Changing a helical minibinder against a bacterial response regulator

The target, a response regulator from Bacteriovoracaceae: MDKKPILLIVDDNADLLEMYQEILQVDGVTTLAASSGAEALSICENNPNIQVIISDNNMGEMSGLQLLEKIKASYKPMPTFYLLTGAFDISEEKLKSMGGRALILKPFDLEAVLEIIKLDFKL

The starting binder, 66 residues long: PTEEDYNTIYRAQKRELQRLLREHARAVSAGDERRAAEVKREIFELAVIITIILEKRQPVARAAAQ

Folding the sequences together gives this model.
């Protein structure tokens, strides 16, 4: 079985999503992009080797937390899930209780994201 | 500042990001590890700026259902 790890990044701001994708590709990690929670679920269904999801929380129709709930309910093992936030309206304890791994504070800390990629993909 | 003002600034910063990404690729291809690290740091700094611009272009997040 050909297991190439894929990172999925989810954000409904198209320009921000494009920037994240460009920067994360600097280390050669395959990155897929979704502009909504619904699109993220569809991509996960079609790409079972997604190992890491990095999702904005504040998205229109489906929040990042709602996406996390659906991923947890649908996938075993669940991909490692990181939540991007620009506000302090959710605690890391709450996120972890829902199966998420950690918060990533916006503005985006590229070095922190690259460290996560190295740990999760054993690069 | 208006949304158009933020878009003007964003486009300028996006052009600079594209330049830095090309420079990083050139440094990696040339085996110039010191230059690649320097350019990567510049990319990090610019990414923070672009994130701030794009967040300010959007309306302040509403206090939804709190």
């Amino acid at each position: 079985m050909d297991k190439k790890p894929i990172l999925l990044i989810v954000d409904d701001n198209a320009d921000l999503l494009e920037m994240y994708q460009e920067i994360l590709q600097v280390d050669g990690v395959t990155t897929l992009a979704a502009s909504s929670g619904a699109e993220a679920l569809s991509i996960c269904e079609n790409n079972p080797n997604i190992q890491v999801i990095i999702s904005d929380n504040n998205m229109g129709e489906m929040s990042g937390l709602q996406l996390l709930e659906k991923i947890k309910a649908s996938y075993k093992p669940m991909p490692t899930f990181y939540l991007l936030t620009g506000a302090f309206d959710i605690s890391e304890e709450k996120l972890k209780s829902m199966g998420g791994r950690a918060l990533i504070l916006k503005p985006f800390d590229l070095e922190a994201v690259l460290e996560i990629i190295k740990l999760d993909f054993k690069l | 500042p208006t949304e158009e003002d933020y878009n003007t600034i964003y486009r300028a910063q996006k052009r600079e990001l594209q330049r830095l990404l090309r420079e990083h690729a050139r440094a990696v291809s040339a085996g110039d590890e010191r230059r690649a690290a320097e350019v990567k740091r510049e990319i990090f700094e610019l990414a923070v700026i672009i994130t701030i611009i794009l967040e300010k272009r959007q309306p302040v997040a509403r206090a939804a259902a709190q």

The site on the target combines a nonpolar patch (Leu16, Met19, Ile23, Pro107, Phe108, Leu110, Leu114) with charged residues such as Asp12, Asp15, Glu18, Glu22, Lys106 and Glu111. The binder meets it with two helices. Every structure and every effect on binding described here is computed, not measured. Each design changes the template, meaning the best binder so far, and is compared with it.

Is predicted binding diminished with lysine in place of Phe44, leucine in place of Ala47 and lysine in place of Val48?

Result: Yes, greatly. In the template's second helix, Phe44 lies against the target's Leu110, Glu111 and Leu114, Ala47 meets its Met19, and Val48 grazes its Pro107 and Phe108. The new design cannot be placed reliably. Losing the ring or crowding position 47 could be responsible, but the changes are not separated.

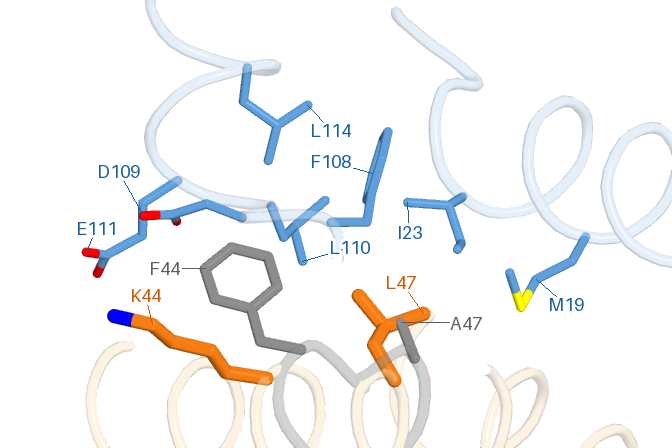
Leucine in place of Ala47 and lysine in place of Phe44 near the target's Met19, Leu110 and Leu114, with old side chains gray, new ones orange and target residues blue. Here and below, any dashes link polar atoms that lie close in one sampled model; the text follows the consensus of the predictions, so the two can differ.

How is modelled binding affected by isoleucine in place of Leu21 and glutamine in place of Ile50?

Result: Very negatively. Leu21, in the first helix, rests on the target's Glu22, and Ile50, in the second, on its Met19. No dependable bound structure emerges. A polar amide may cover methionine poorly, though the altered branching at position 21 could also matter.

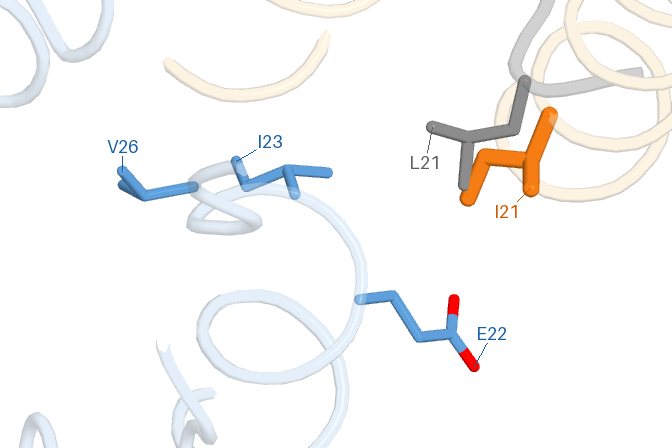
Isoleucine in place of Leu21, with the target's Glu22, Ile23 and Val26.

Could lysine in place of both Leu21 and Val48, with valine in place of Thr51, cost the binder some of its grip?

Result: Yes, the predicted grip loosens. Lys21 meets the target's Val26 instead of Glu22, Lys48 finds no lasting partner, and Val51 keeps threonine's contact with the target's Leu16. The binder's Ala47 moves from the target's Met19 to Ile23, and Phe44 loses the target's Leu110, suggesting a less favorable seating.

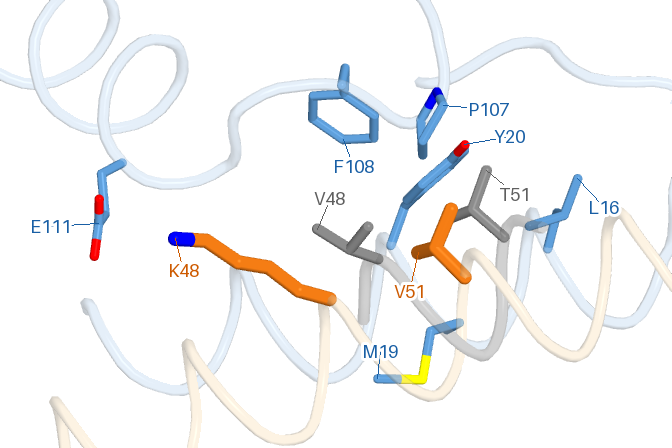
Valine in place of Thr51 and lysine in place of Val48, with target residues including Leu16, Pro107 and Phe108.

Is binding gained or reduced with tyrosine in place of Leu17 and serine in place of Val48?

Result: Reduced, in the prediction. Both original side chains only brush the target, first-helix Leu17 at Met19 and Glu22, and Val48 at Pro107 and Phe108. Tyrosine might be too bulky here, but the new design's placement is too uncertain to tell.

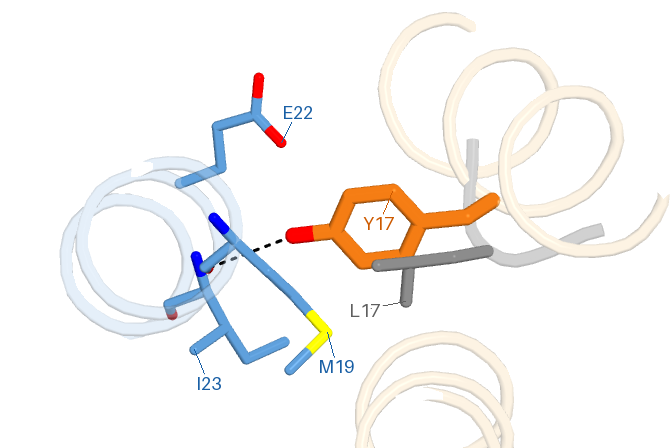
Tyrosine in place of Leu17, with the target's Met19, Glu22 and Ile23.

Does the binder gain or lose affinity with arginine in place of Lys14, tyrosine in place of Phe44 and alanine in place of Leu54?

Result: It is predicted to lose affinity. Lys14 forms salt bridges to the target's Glu18 and Glu22, whereas arginine keeps only the latter and leans on Met19. Tyr44 retains the ring's contacts and adds the target's Ile23 and a hydrogen bond to Asp27. Ala54 still reaches the target's Leu16 but loses Asp15. The losses may outweigh the additions.

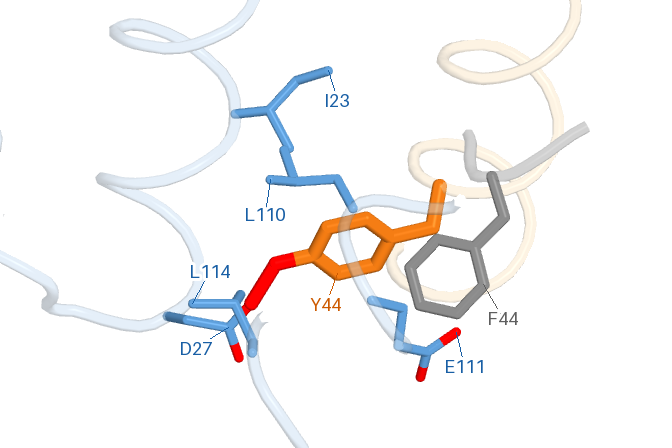
Tyrosine in place of Phe44, with the target's Ile23, Asp27, Leu110, Glu111 and Leu114.

Does asparagine in place of Ile43 strengthen binding?

Result: No, computed binding gets much weaker. Ile43, in the second helix, sits against the target's Ile23, and without it no convincing complex forms. A polar amide probably cannot replace this hydrocarbon packing.

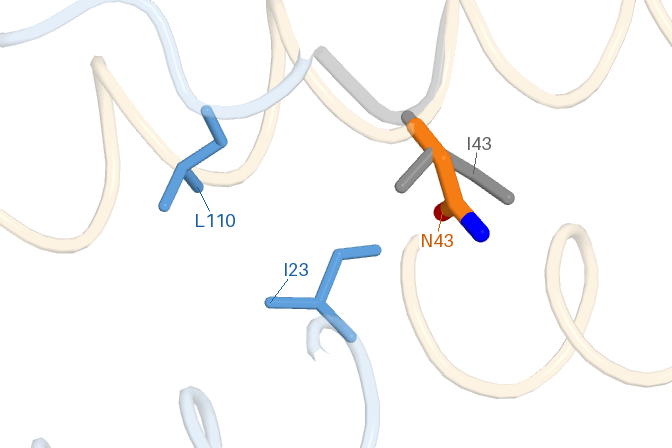
Asparagine in place of Ile43, with the target's Ile23 and Leu110.

Is predicted binding diminished with lysine in place of Val48 alone?

Result: No, it is enhanced, and this becomes the template. Where valine only skims the target's Pro107 and Phe108, the longer, positive lysine reaches its Asp109 and forms a salt bridge. The earlier losses in designs carrying Lys48 therefore probably involve the accompanying changes.

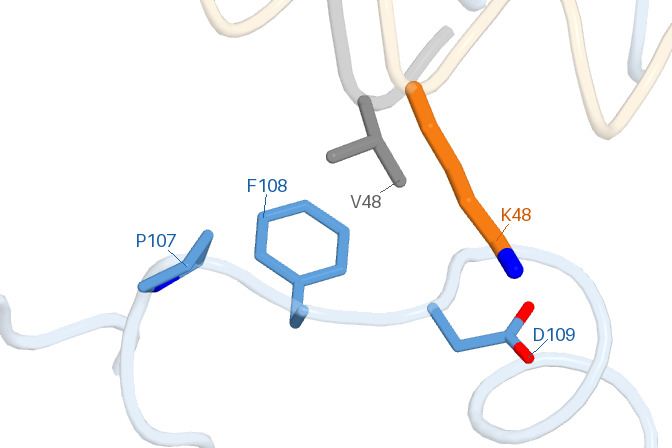
Lysine in place of Val48, with the target's Pro107, Phe108 and Asp109.

How is modelled binding affected by glutamine in place of Leu17?

Result: Very negatively. In this template Leu17 contacts the target's Ile23, while glutamine settles on Met19. The binder's Lys14, Leu21 and His24 lose the target's Glu18, Glu22 and Val26, respectively, suggesting that leucine helps seat the whole first helix.

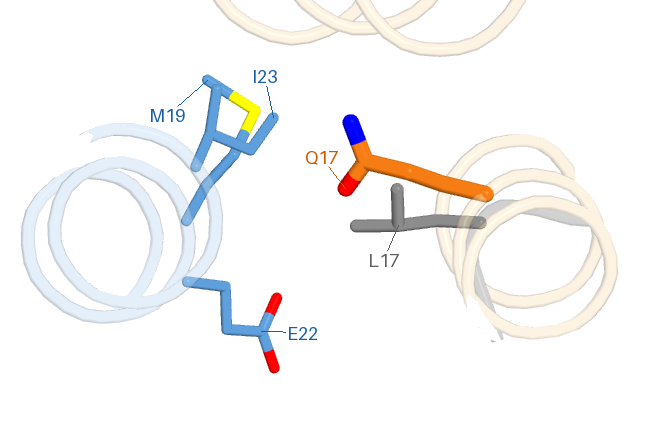
Glutamine in place of Leu17, with the target's Met19, Glu22 and Ile23.

Could methionine in place of Gln18 and alanine in place of Pro59 cost the binder some of its grip?

Result: No, the predicted grip tightens, and both changes enter the template. Neither new residue holds the target, and Gln18's hydrogen bond to the target's Glu22 disappears, as does Lys48's salt bridge. However, Ile52 now meets the target's Pro107, the backbone of Leu54 hydrogen-bonds to its Asn13, and Gln58 to its Asp12. Removing proline may regularize the second helix, though that change is not tested alone.

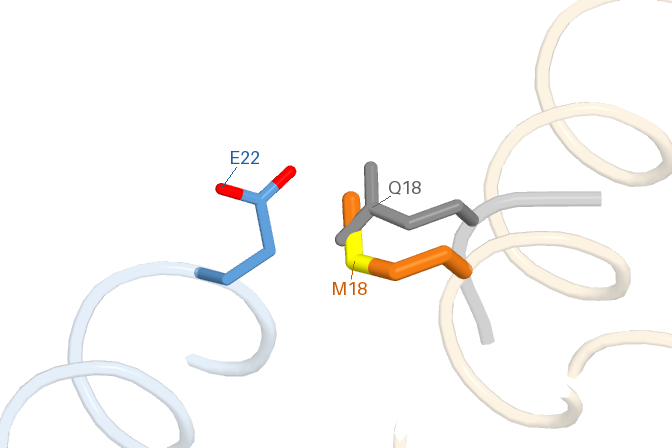
Methionine in place of Gln18, with the target's Glu22.

Is binding gained or reduced with tyrosine in place of Phe44 and glutamate in place of Leu54?

Result: Sharply reduced, by prediction. Tyr44 gains the target's Ile23 and Asp27 but loses Leu114. Glu54 keeps the target's Leu16 while losing Asn13 and Asp15. Lys48's salt bridge returns, but Thr51, Arg57 and Gln58 lose their holds on the target's Leu16, Asp15 and Asp12, respectively. Repulsion between the new glutamate and these aspartates is plausible, although tyrosine may share the cost.

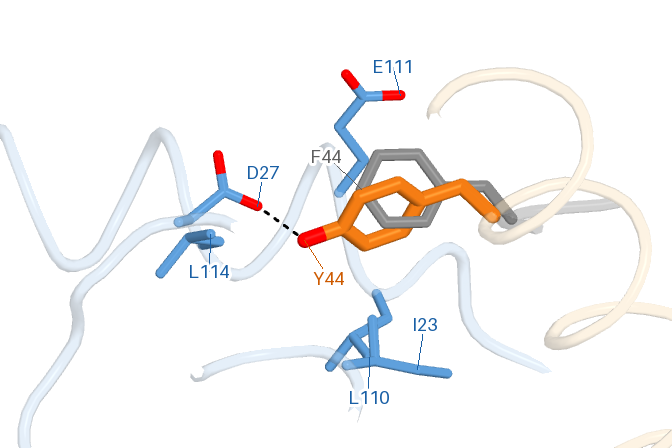
Tyrosine in place of Phe44, with the target's Ile23, Asp27, Leu110, Glu111 and Leu114.

Does the binder gain or lose affinity with glutamine in place of Ile50 alone?

Result: It loses predicted affinity. Glutamine still lies on the target's Met19, and Lys48 regains its bridge to the target's Asp109. The contacts alone do not explain the loss, but burying an amide against methionine is likely less favorable than burying isoleucine.

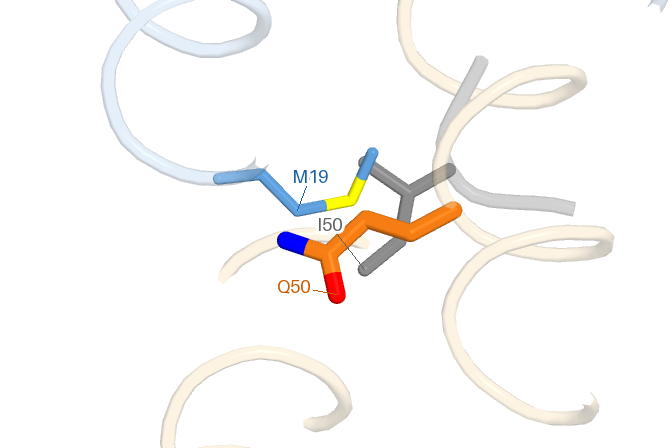
Glutamine in place of Ile50, with the target's Met19.

Do threonine in place of Lys56 and leucine in place of Val60 strengthen binding?

Result: No, computed binding stays about the same, and the template is kept. Neither of these second-helix positions engages the target steadily before or after, which probably explains the tolerance.

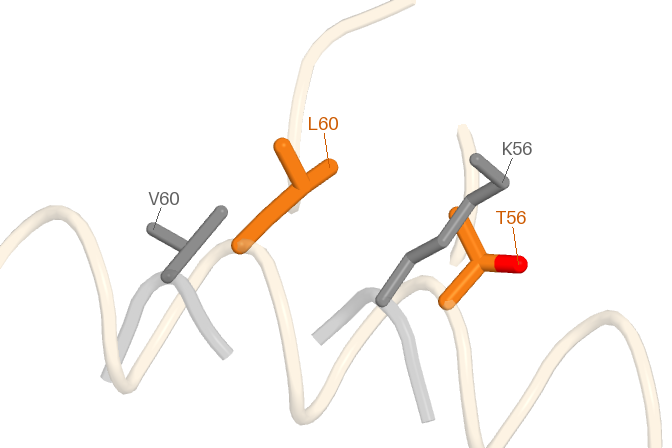
Threonine in place of Lys56 and leucine in place of Val60, with no target residue near enough to draw.

Is predicted binding diminished with asparagine in place of Arg62?

Result: Yes, diminished. Near the binder's C-terminus, Arg62 forms a salt bridge to the target's Asp12 and hydrogen-bonds to the side chain and backbone of its Asn58. Shorter, neutral asparagine does none of this. The binder's Leu54 and Gln58 also let go of the target's Asn13, and Gln58 of its Asp12, so arginine appears to anchor this end.

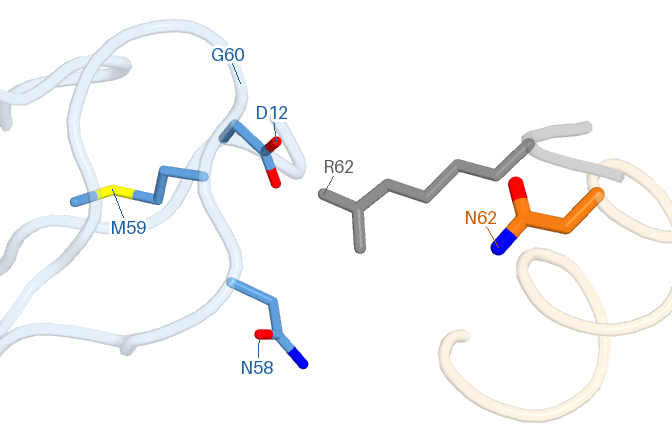
Asparagine in place of Arg62, with the target's Asp12, Asn58, Met59 and Gly60.

How is modelled binding affected by lysine in place of Ile50?

Result: Very negatively. Isoleucine's packing against the target's Met19 gives way to a complex with no trustworthy arrangement. A charge is presumably even harder to accommodate on this nonpolar spot than glutamine's amide.

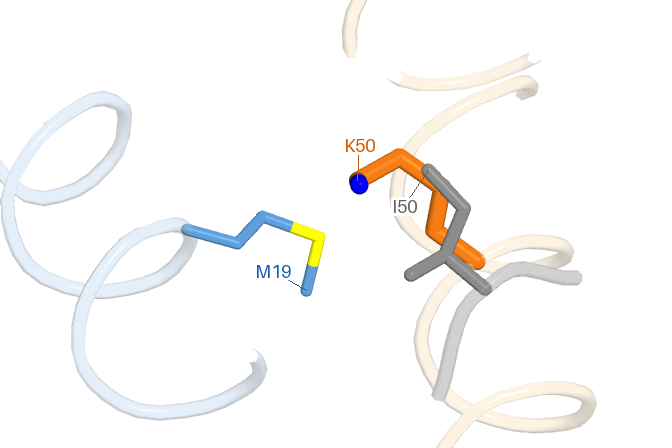
Lysine in place of Ile50, with the target's Met19.

Could glutamate in place of Leu21 and glycine in place of Ile50 cost the binder some of its grip?

Result: Yes, the predicted grip loosens. Glu21 puts a negative charge beside the target's Glu22, where leucine had packed, and Gly50 leaves its Met19 nearly untouched. Either could hurt. New contacts from Ala47 to the target's Ile23 and from Lys48 to its Phe108 do not compensate.

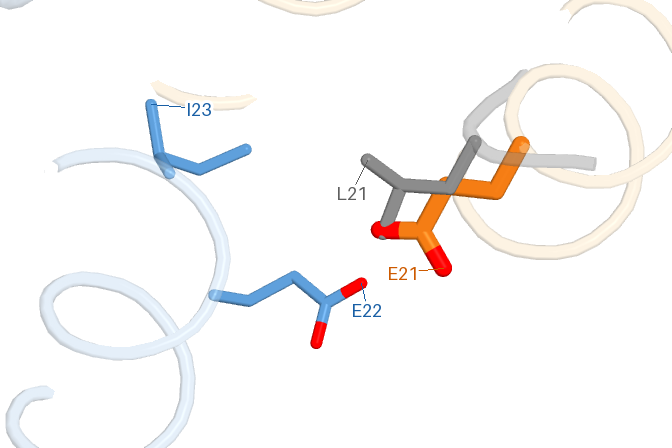
Glutamate in place of Leu21, with the target's Glu22 and Ile23.

Is binding gained or reduced with arginine in place of Glu4, glycine in place of Ser29 and serine in place of Thr51?

Result: Gained, in the prediction, and all three changes join the template. Positions 4 and 29, in the first helix, make no lasting target contact either way. Thr51 rests on the target's Leu16 and Pro107, whereas the smaller serine hydrogen-bonds to the backbone of its Phe108. That bond may help, but so might a more positive binder facing an acidic site.

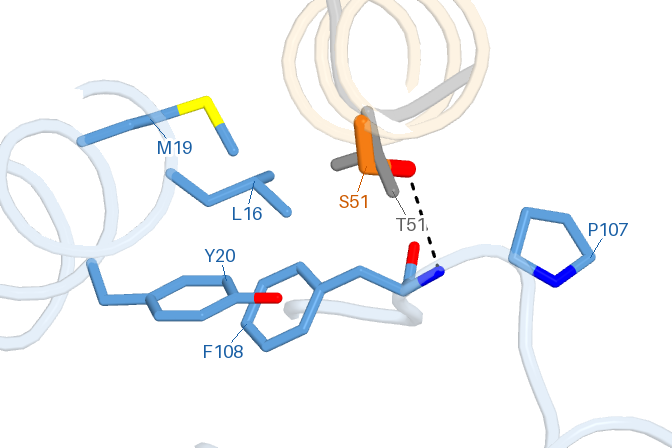
Serine in place of Thr51, with target residues including Leu16, Pro107 and Phe108.

Does the binder gain or lose affinity with alanine in place of Leu17?

Result: It loses much of its predicted affinity. Leu17 now spans the target's Met19 and Ile23, and alanine reaches neither. The binder's Ile43 and Phe44 pick up the target's Ile23, while Ser51 and Arg62 lose their hydrogen bonds to the target's backbone. Removing leucine's bulk seems to unsettle the wider interface.

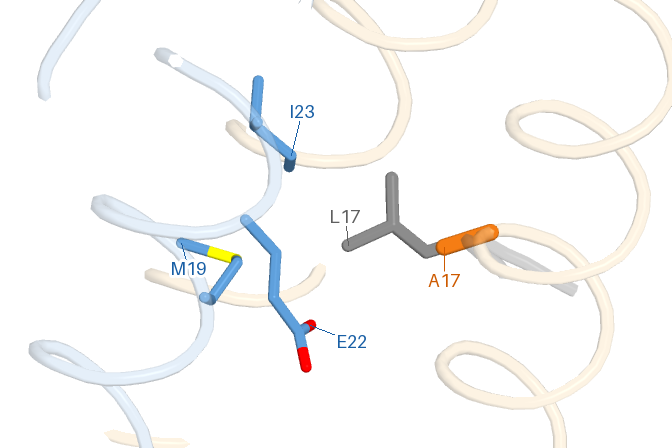
Alanine in place of Leu17, with the target's Met19, Glu22 and Ile23.

Do arginine in place of Phe44, glycine in place of Ala47 and serine in place of Lys48 strengthen binding?

Result: No, computed binding gets weaker. Arg44 forms salt bridges to the target's Asp27 and Glu111, but loses Leu110 and nears the like-charged Lys118. Gly47 only skims the target's Met19. Ser48 trades the target's Pro107 for a hydrogen bond to its Leu110 backbone, and Ser51's bond is lost. The new polar contacts apparently cannot repay the lost packing.

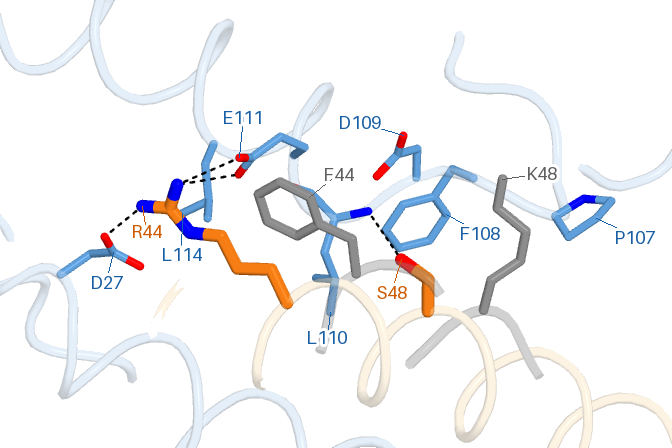
Arginine in place of Phe44 and serine in place of Lys48, with target residues including Asp27, Pro107, Leu110 and Glu111.

Is predicted binding diminished with glutamate in place of Arg4, valine in place of Lys48 and threonine in place of Ser51?

Result: Yes, greatly. All three restore starting residues. Position 4 stays clear of the target, Val48 exchanges the target's Pro107 for glancing contacts nearby, and Thr51 returns to its Leu16 without the bond to Phe108. This supports the three template residues as a group, without apportioning credit.

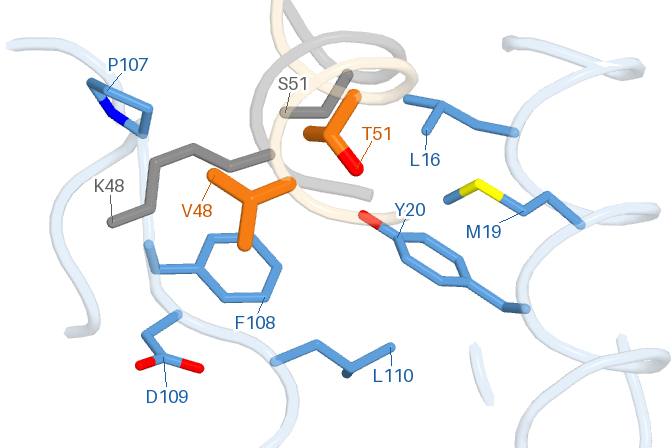
Threonine in place of Ser51 and valine in place of Lys48, with target residues including Leu16, Pro107, Phe108 and Asp109.

The best design carries Arg4, Met18, Gly29, Lys48, Ser51 and Ala59. It has a confidently modelled interface and is predicted to bind far better than the starting binder.

Its sequence: PTERDYNTIYRAQKRELMRLLREHARAVGAGDERRAAEVKREIFELAKIISIILEKRQAVARAAAQ

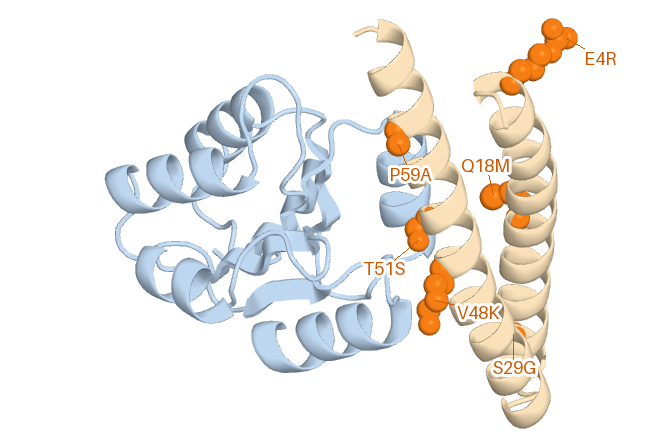
The whole final complex, with the target pale blue, the binder pale orange and side chains that differ from the start as orange spheres.

What does this target want from a binder? The predictions favor a nonpolar center, with Leu17 against the target's Met19 and Ile23, Ile50 against its Met19, and isoleucine kept at 43. Single changes support each of these. Phe44, Ala47 and Leu54 complete the packing and Leu21 seems worth keeping, though these are only changed in combination.

Around that center, the predictions favor positive side chains facing the target's acids: Lys14 toward Glu18 and Glu22, Arg57 toward Asp15, and especially Arg62 toward Asp12. Lysine outperforms valine at 48, although in the final design it rests on the target's Pro107 without the salt bridge. A small hydrogen-bonding residue at 51 and alanine rather than proline at 59 both come with predicted gains, though neither is isolated.

The predictions argue against polar residues at the binder's positions 17, 43 and 50, and against trimming 17 to alanine. More tentatively, they disfavor replacing the phenylalanine at 44 or putting glutamate at 21 or 54, beside the target's own negative charges.